# Side-chain swaps in a minibinder against nitroreductase

Target, nitroreductase: MAEQKNDEFIEPSPEEIVLFTKEHVSQMEQSDGDDVWLLAGMDHVLVHTVGRKSGRMHKVALPFWADENGHRVVVGSFAGAAKHPSWFVNLSDRRANPQLLVRVQHATYWSVPEILEGDEYTKTWSALTADRAYYANYQTRTDRQIPLIRLPETSVIASRG

Starting binder: MLEELKKKLLKFFFGKKGNPKLLKIVKRFFKSFEKNPDRFEGMTADEKFIFFLDYFNSSARYD

Predicted structure:
Amino acid sequence: MAEQKNDEFIEPSPEEIVLFTKEHVSQMEQSDGDDVWLLAGMDHVLVHTVGRKSGRMHKVALPFWADENGHRVVVGSFAGAAKHPSWFVNLSDRRANPQLLVRVQHATYWSVPEILEGDEYTKTWSALTADRAYYANYQTRTDRQIPLIRLPETSVIASRG
Amino acid sequence: MLEELKKKLLKFFFGKKGNPKLLKIVKRFFKSFEKNPDRFEGMTADEKFIFFLDYFNSSARYD
């Protein structure tokens, strides 16, 4: 289409993304305030994953969406980029990541992540995009299926605050 | 409004400490919105902020 030749959007480099992630995570680790944890009108989680090759812990700040049962869902949208976000690639290695350490504003808990599939994916995607339509736009920009990951509370470690 | 988006991003990512590399990236991102109106026309300031966050919440590090 002719619109493609006028798109001068320069994708951020991996280093630039890491830099922003580190700053976002740092603010979440330093504060329990709404201005950090309820950013852009969205509740956030801080998720820890383990790199499948290095064994290193990686941290990421993610907005979440509460499904009809109040369960937290994170979306591997990467704003419609062609590749999956790195945190999804890490958590998909269930040997390295049998459960995830998840922080919410006032608590920390272990979660066995649930990557949604089949009818559950379809139902959840429909409800998500009805509530937050921009995810549908992101899906139009990529051939990959944008993953949906539920992060249930398997056990609570400590209250924060 | 683009100035409000810039203010939200700068407040969130710089606070009082500031990081010149982040400022440069934010300025480049604002240029992208201005240079690509067909892609970003019709988006509110909040939607552009959400788009920015969704891109940069992706962590580029895995192994």

All structures here are computed, and every effect on binding is a prediction that no experiment has tested.

## Trial 1: F51M

F51M leaves predicted binding unchanged relative to the starting binder, which remains the reference. In binder helix 3, F51 rests against target F9, A79 and Y138, whereas methionine reaches only Y138. The aromatic ring appears dispensable when another hydrophobic side chain takes its place.

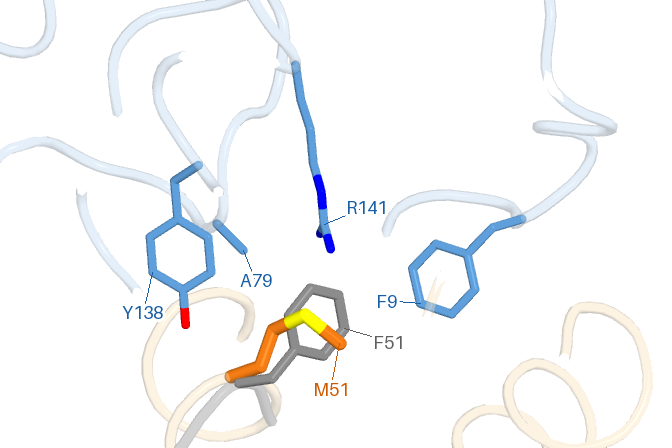
F51M is shown with the old side chain in gray, the new one in orange, and target F9, A79, Y138 and R141 in blue. The close-ups each come from a single predicted structure, whose polar contacts are dashed; a bond that most other predictions lack is treated as absent in the text.

## Trial 2: F13W/K35T

With F13W/K35T, predicted binding is unchanged, and the reference stands. In binder helix 1, tryptophan keeps the contacts of F13 with target F20 and E23 and extends to H24. In helix 2, threonine gives up the salt bridge from K35 to target E8 and only grazes N6. The swaps may offset each other, or both may matter little.

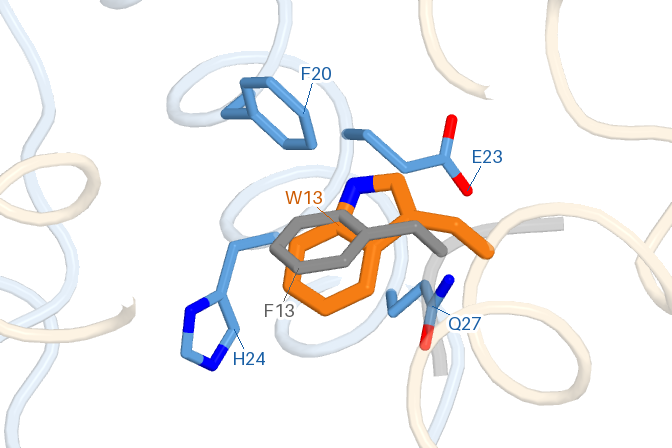
F13W is shown with target F20, E23, H24 and Q27.

## Trial 3: N36Q/D54Y

N36Q/D54Y is predicted to weaken binding and is not kept. In the reference, binder loop residue N36 hydrogen-bonds to the backbone of target E8, while D54 in helix 3 bonds to target S77 and the backbone of F78 and A79. The variant cannot be placed reliably on the target, so its contacts are unknown and neither swap can be singled out.

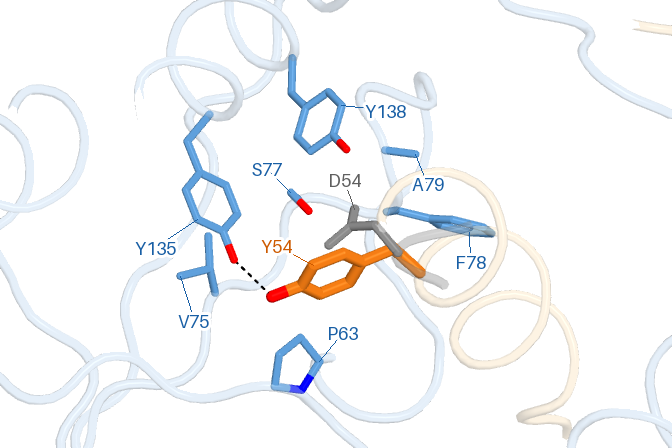
D54Y is shown with target P63, V75, S77, F78, A79, Y135 and Y138.

## Trial 4: L22I

Predicted binding is unchanged by L22I, so the reference is retained. L22 in binder helix 2 lies against L19, F20 and E23 of a target helix. Isoleucine loses E23 but still covers the hydrophobic pair, which may be the useful part of this contact.

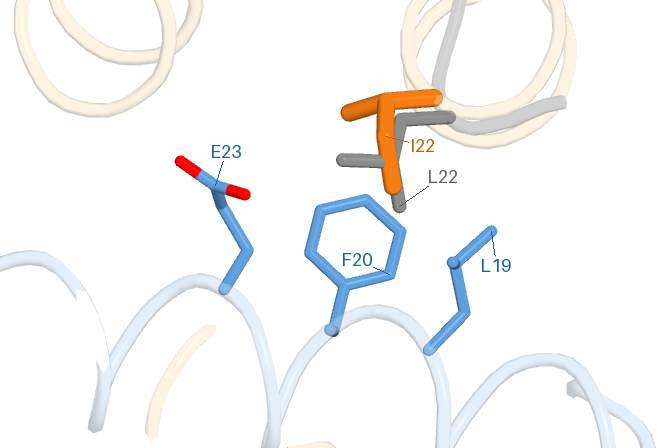
L22I is shown with target L19, F20 and E23.

## Trial 5: Y55Q

Y55Q has no appreciable effect on predicted binding and is set aside. Y55 in binder helix 3 fits among target F9, E11, P12, F78 and A79 and hydrogen-bonds to E11. Glutamine touches I10 and A79 and bonds to the I10 backbone. This polar contact, with new packing elsewhere on target A40 and Y134, may compensate for the lost ring.

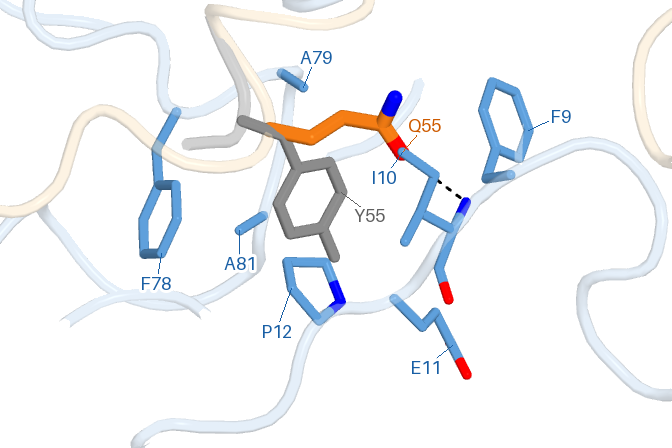
Y55Q is shown with target F9, I10, E11, P12, F78 and A79.

## Trial 6: F13Y

F13Y leaves predicted binding unchanged, and the reference stays. Tyrosine meets target F20 and E23 just as phenylalanine does, and its hydroxyl finds no hydrogen-bond partner on the target. Elsewhere, binder N57 loses its bond to target H24.

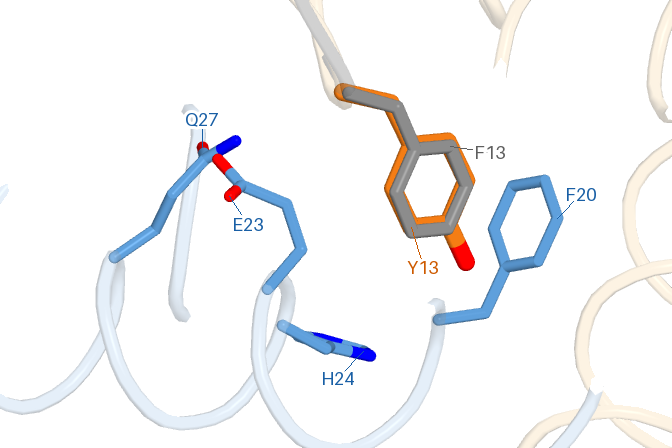
F13Y is shown with target F20, E23, H24 and Q27.

## Trial 7: F12Y

For F12Y, predicted binding is unchanged, and the swap is not adopted. Either ring in binder helix 1 sits against target H24, Q27 and L39. Tyrosine hydrogen-bonds to H24 and Q27, whereas F12 bonds to Q27 through its backbone. The added polar bonding may merely repay the cost of taking a hydroxyl out of water.

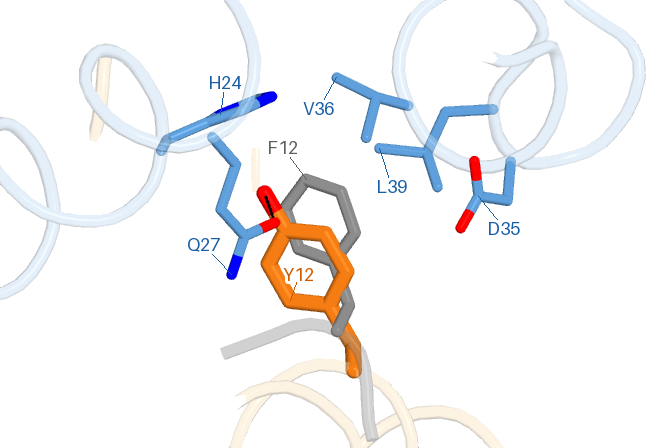
F12Y is shown with target H24, Q27, D35, V36 and L39.

## Trial 8: S59Y

S59Y makes no clear difference to predicted binding and is not kept. S59 in binder helix 3 only brushes the target, while tyrosine reaches target E11, P12, I17 and F78. However, binder I25 and V26 lose touch with target F20, and binder F29 with target F9, so the larger residue may simply trade one patch for another.

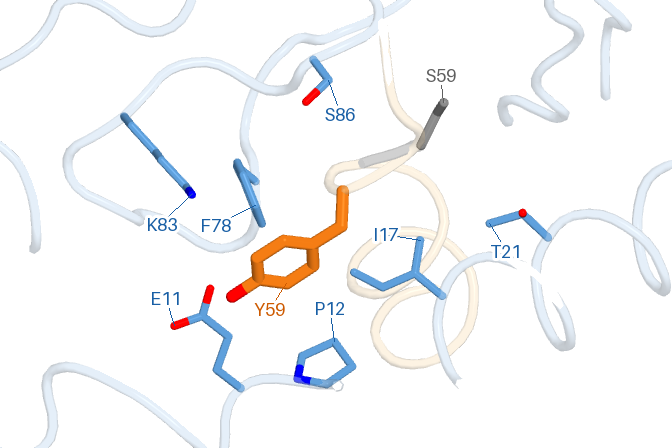
S59Y is shown with target E11, P12, I17, T21, F78 and S86.

## Trial 9: N57I/R61Y

Predicted binding is unchanged with N57I/R61Y, leaving the reference in place. In binder helix 3, isoleucine gives up the hydrogen bonds from N57 to target H24 and the A61 backbone, instead touching H24 and bonding to T21 through its own backbone. In the following loop, R61 lies against target V18 and H58, near the like charge of K22, whereas tyrosine turns toward P14, I17 and F78. A loss at one position could mask a gain at the other.

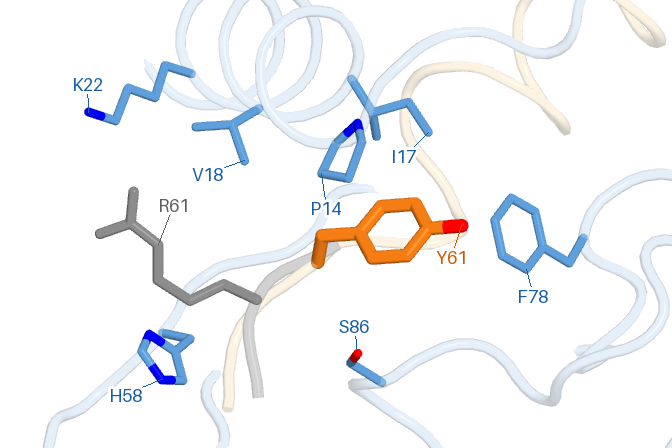
R61Y is shown with target P14, I17, V18, K22, H58 and F78.

## Trial 10: R61G

R61G is predicted to strengthen binding and becomes the reference. Glycine removes the positive charge near target K22, and its backbone hydrogen-bonds to target H58 and N90. Relief of repulsion and a more flexible loop are plausible causes. Tyrosine also removes the charge, but N57I accompanies it in trial 9, so the two causes cannot be separated.

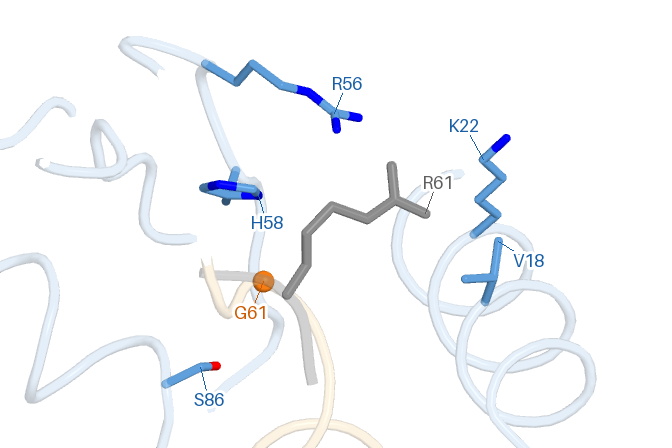
R61G is shown with target V18, K22, R56, H58 and S86.

## Trial 11: D46R/D54Y

D46R/D54Y is predicted to weaken binding sharply and is rejected. In binder helix 3, arginine exchanges the contact of D46 with target A40 for a hydrogen bond to the G41 backbone. Tyrosine abandons the bonds from D54 to target S77, F78 and A79, lying instead against P63, Y135 and Y138 and bonding to Y135. Binder S58 and A60 also lose their backbone bonds to target S86.

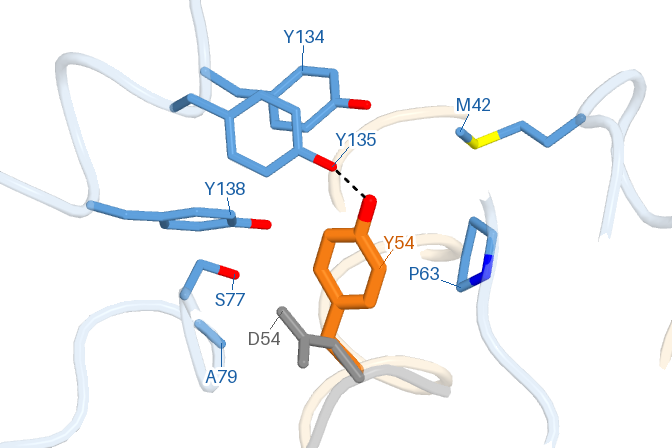
D54Y is shown with target M42, P63, S77, A79, Y134, Y135 and Y138.

## Trial 12: D54Y

With D54Y alone, predicted binding is greatly reduced, and the reference holds. Tyrosine wedges among target L62, P63, S77 and W87 and bonds to the V75 backbone, but the aspartate's bonds to the S77–A79 loop are gone. A compact carboxylate can accept hydrogen bonds from a serine hydroxyl and backbone amides together, and a bulky ring probably suits this site poorly. This swap could account for the losses in trials 3 and 11.

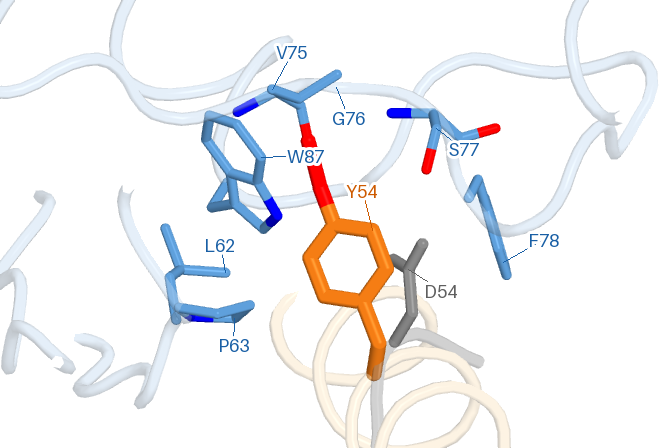
D54Y is shown with target L62, P63, V75, S77, F78 and W87.

## Trial 13: I25A/F29Q

Predicted binding is improved by I25A/F29Q, and both swaps in binder helix 2 join R61G in the reference. Alanine retains the contact of I25 with target E16. Glutamine leaves target F9, the partner of F29, and hydrogen-bonds to the I10 backbone, as binder S32 now does too. Binder K21 also gains a salt bridge to target E15. Less bulk and more polarity may suit this acidic stretch, although neither swap is tested alone.

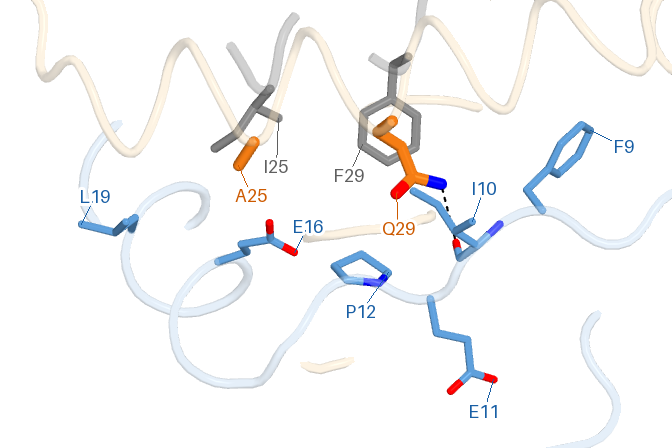
I25A/F29Q is shown with target F9, I10, E11, P12, E16 and L19.

## Trial 14: S58G

S58G leaves predicted binding unchanged and is not carried forward. Glycine in binder helix 3 loses the serine's contacts with target F78 and P85 but preserves the backbone-to-backbone hydrogen bond with S86. The main chain seems to matter more here than the side chain.

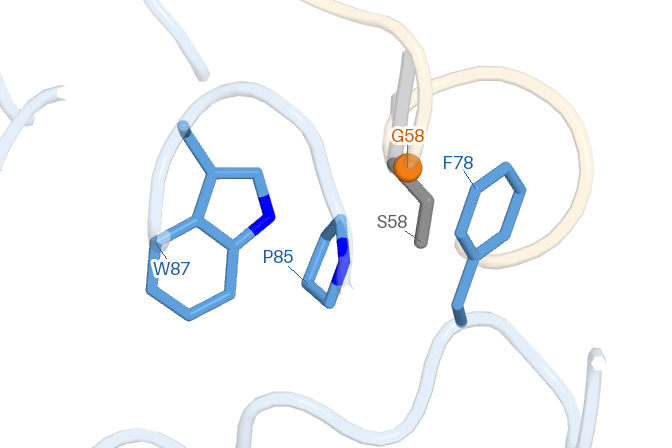
S58G is shown with target F78, P85 and W87.

## Trial 15: E47I

Under E47I, predicted binding is unchanged, as is the reference. Glutamate and isoleucine in binder helix 3 both lean on target Y134, which suggests that this contact needs no particular charge and gains little from a more hydrophobic side chain.

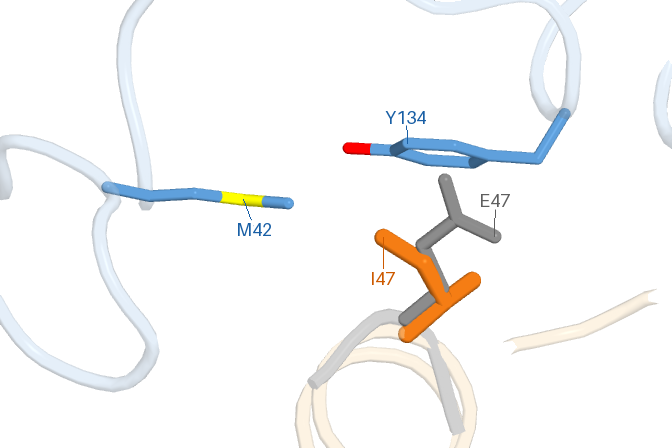
E47I is shown with target M42 and Y134.

## Trial 16: F13Y

F13Y, now in the R61G/I25A/F29Q background, is predicted to strengthen binding and enters the reference. The ring still touches target F20 and E23, so its own contacts do not explain the difference from trial 6. The shifts lie in binder helix 2, where A25 gains target F20, R28 settles against E16, and Q29 moves its hydrogen bond from I10 to E16. The benefit may therefore depend on the earlier swaps.

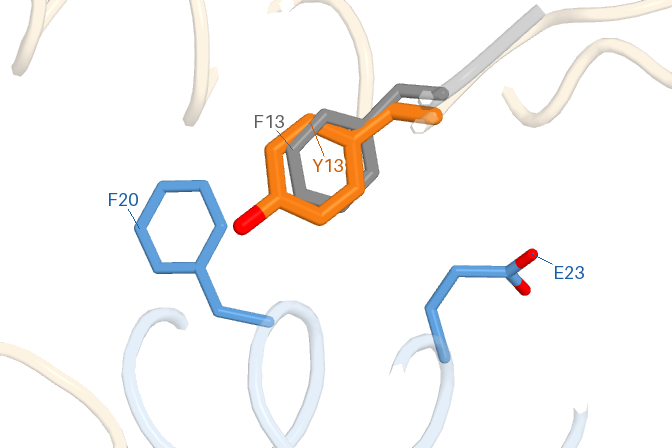
F13Y is shown with target F20 and E23.

## Trial 17: R39F/S58G

Predicted binding is reduced by R39F/S58G, and the pair is discarded. Phenylalanine in the binder loop keeps the contacts of R39 with target F9 and R141 and removes the like charge near R141, but forfeits a salt bridge to E8 and a hydrogen bond to the A79 backbone. G58 again keeps only the backbone bond to target S86. Since S58G is neutral in trial 14, R39F is the likelier cause, though it is not isolated.

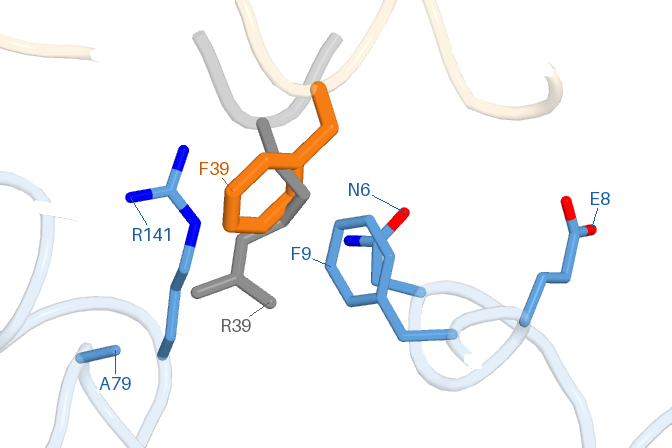
R39F is shown with target N6, E8, F9, A79 and R141.

## The resulting binder

The best design carries F13Y/I25A/F29Q/R61G. Its predicted binding is greatly improved over the start, and its interface is modelled with confidence.

Final binder: MLEELKKKLLKFYFGKKGNPKLLKAVKRQFKSFEKNPDRFEGMTADEKFIFFLDYFNSSAGYD

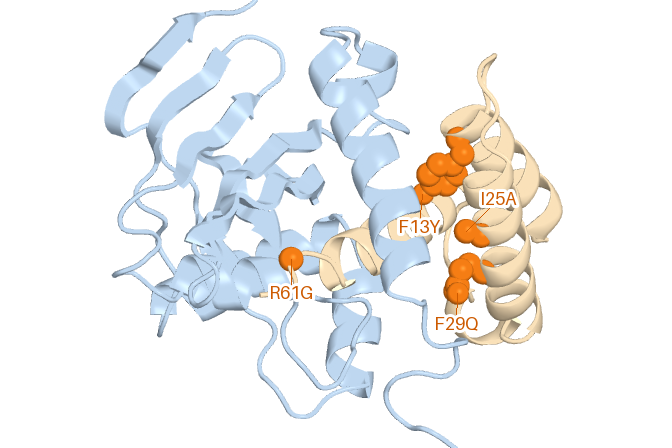
The whole final complex is shown with the target in pale blue, the binder in pale orange, and side chains that differ from the start as orange spheres.

## What the predictions favor against this target

The predictions favor hydrophobic cover over two target rings: F20, met by binder Y13, L22, V26, F52 and F56, and F9, met by binder F33, F40, F51 and Y55. Binder F12, F49 and I50 add packing around target L39 and A40. Some substitutions are tolerated here, including isoleucine at 22, methionine at 51 and even glutamine at 55.

Along the target's acidic N-terminal stretch, the favored partners are polar or positive: binder K21 for target E15, R28 and Q29 for E16, and N36 and R39 for E8. Alanine at binder position 25 is favored together with Q29, and tyrosine at 13 helps only in the later background. Near target K22, glycine is preferred to arginine at binder position 61, while the backbone of binder S58 and A60 holds target S86.

The clearest thing to avoid is tyrosine at binder position 54. Aspartate is the safer choice, although its bonds to the target's S77–A79 loop are absent from the final model. Replacing binder R39 with phenylalanine is also suspect, and larger rings at positions 12 and 59 bring no predicted gain.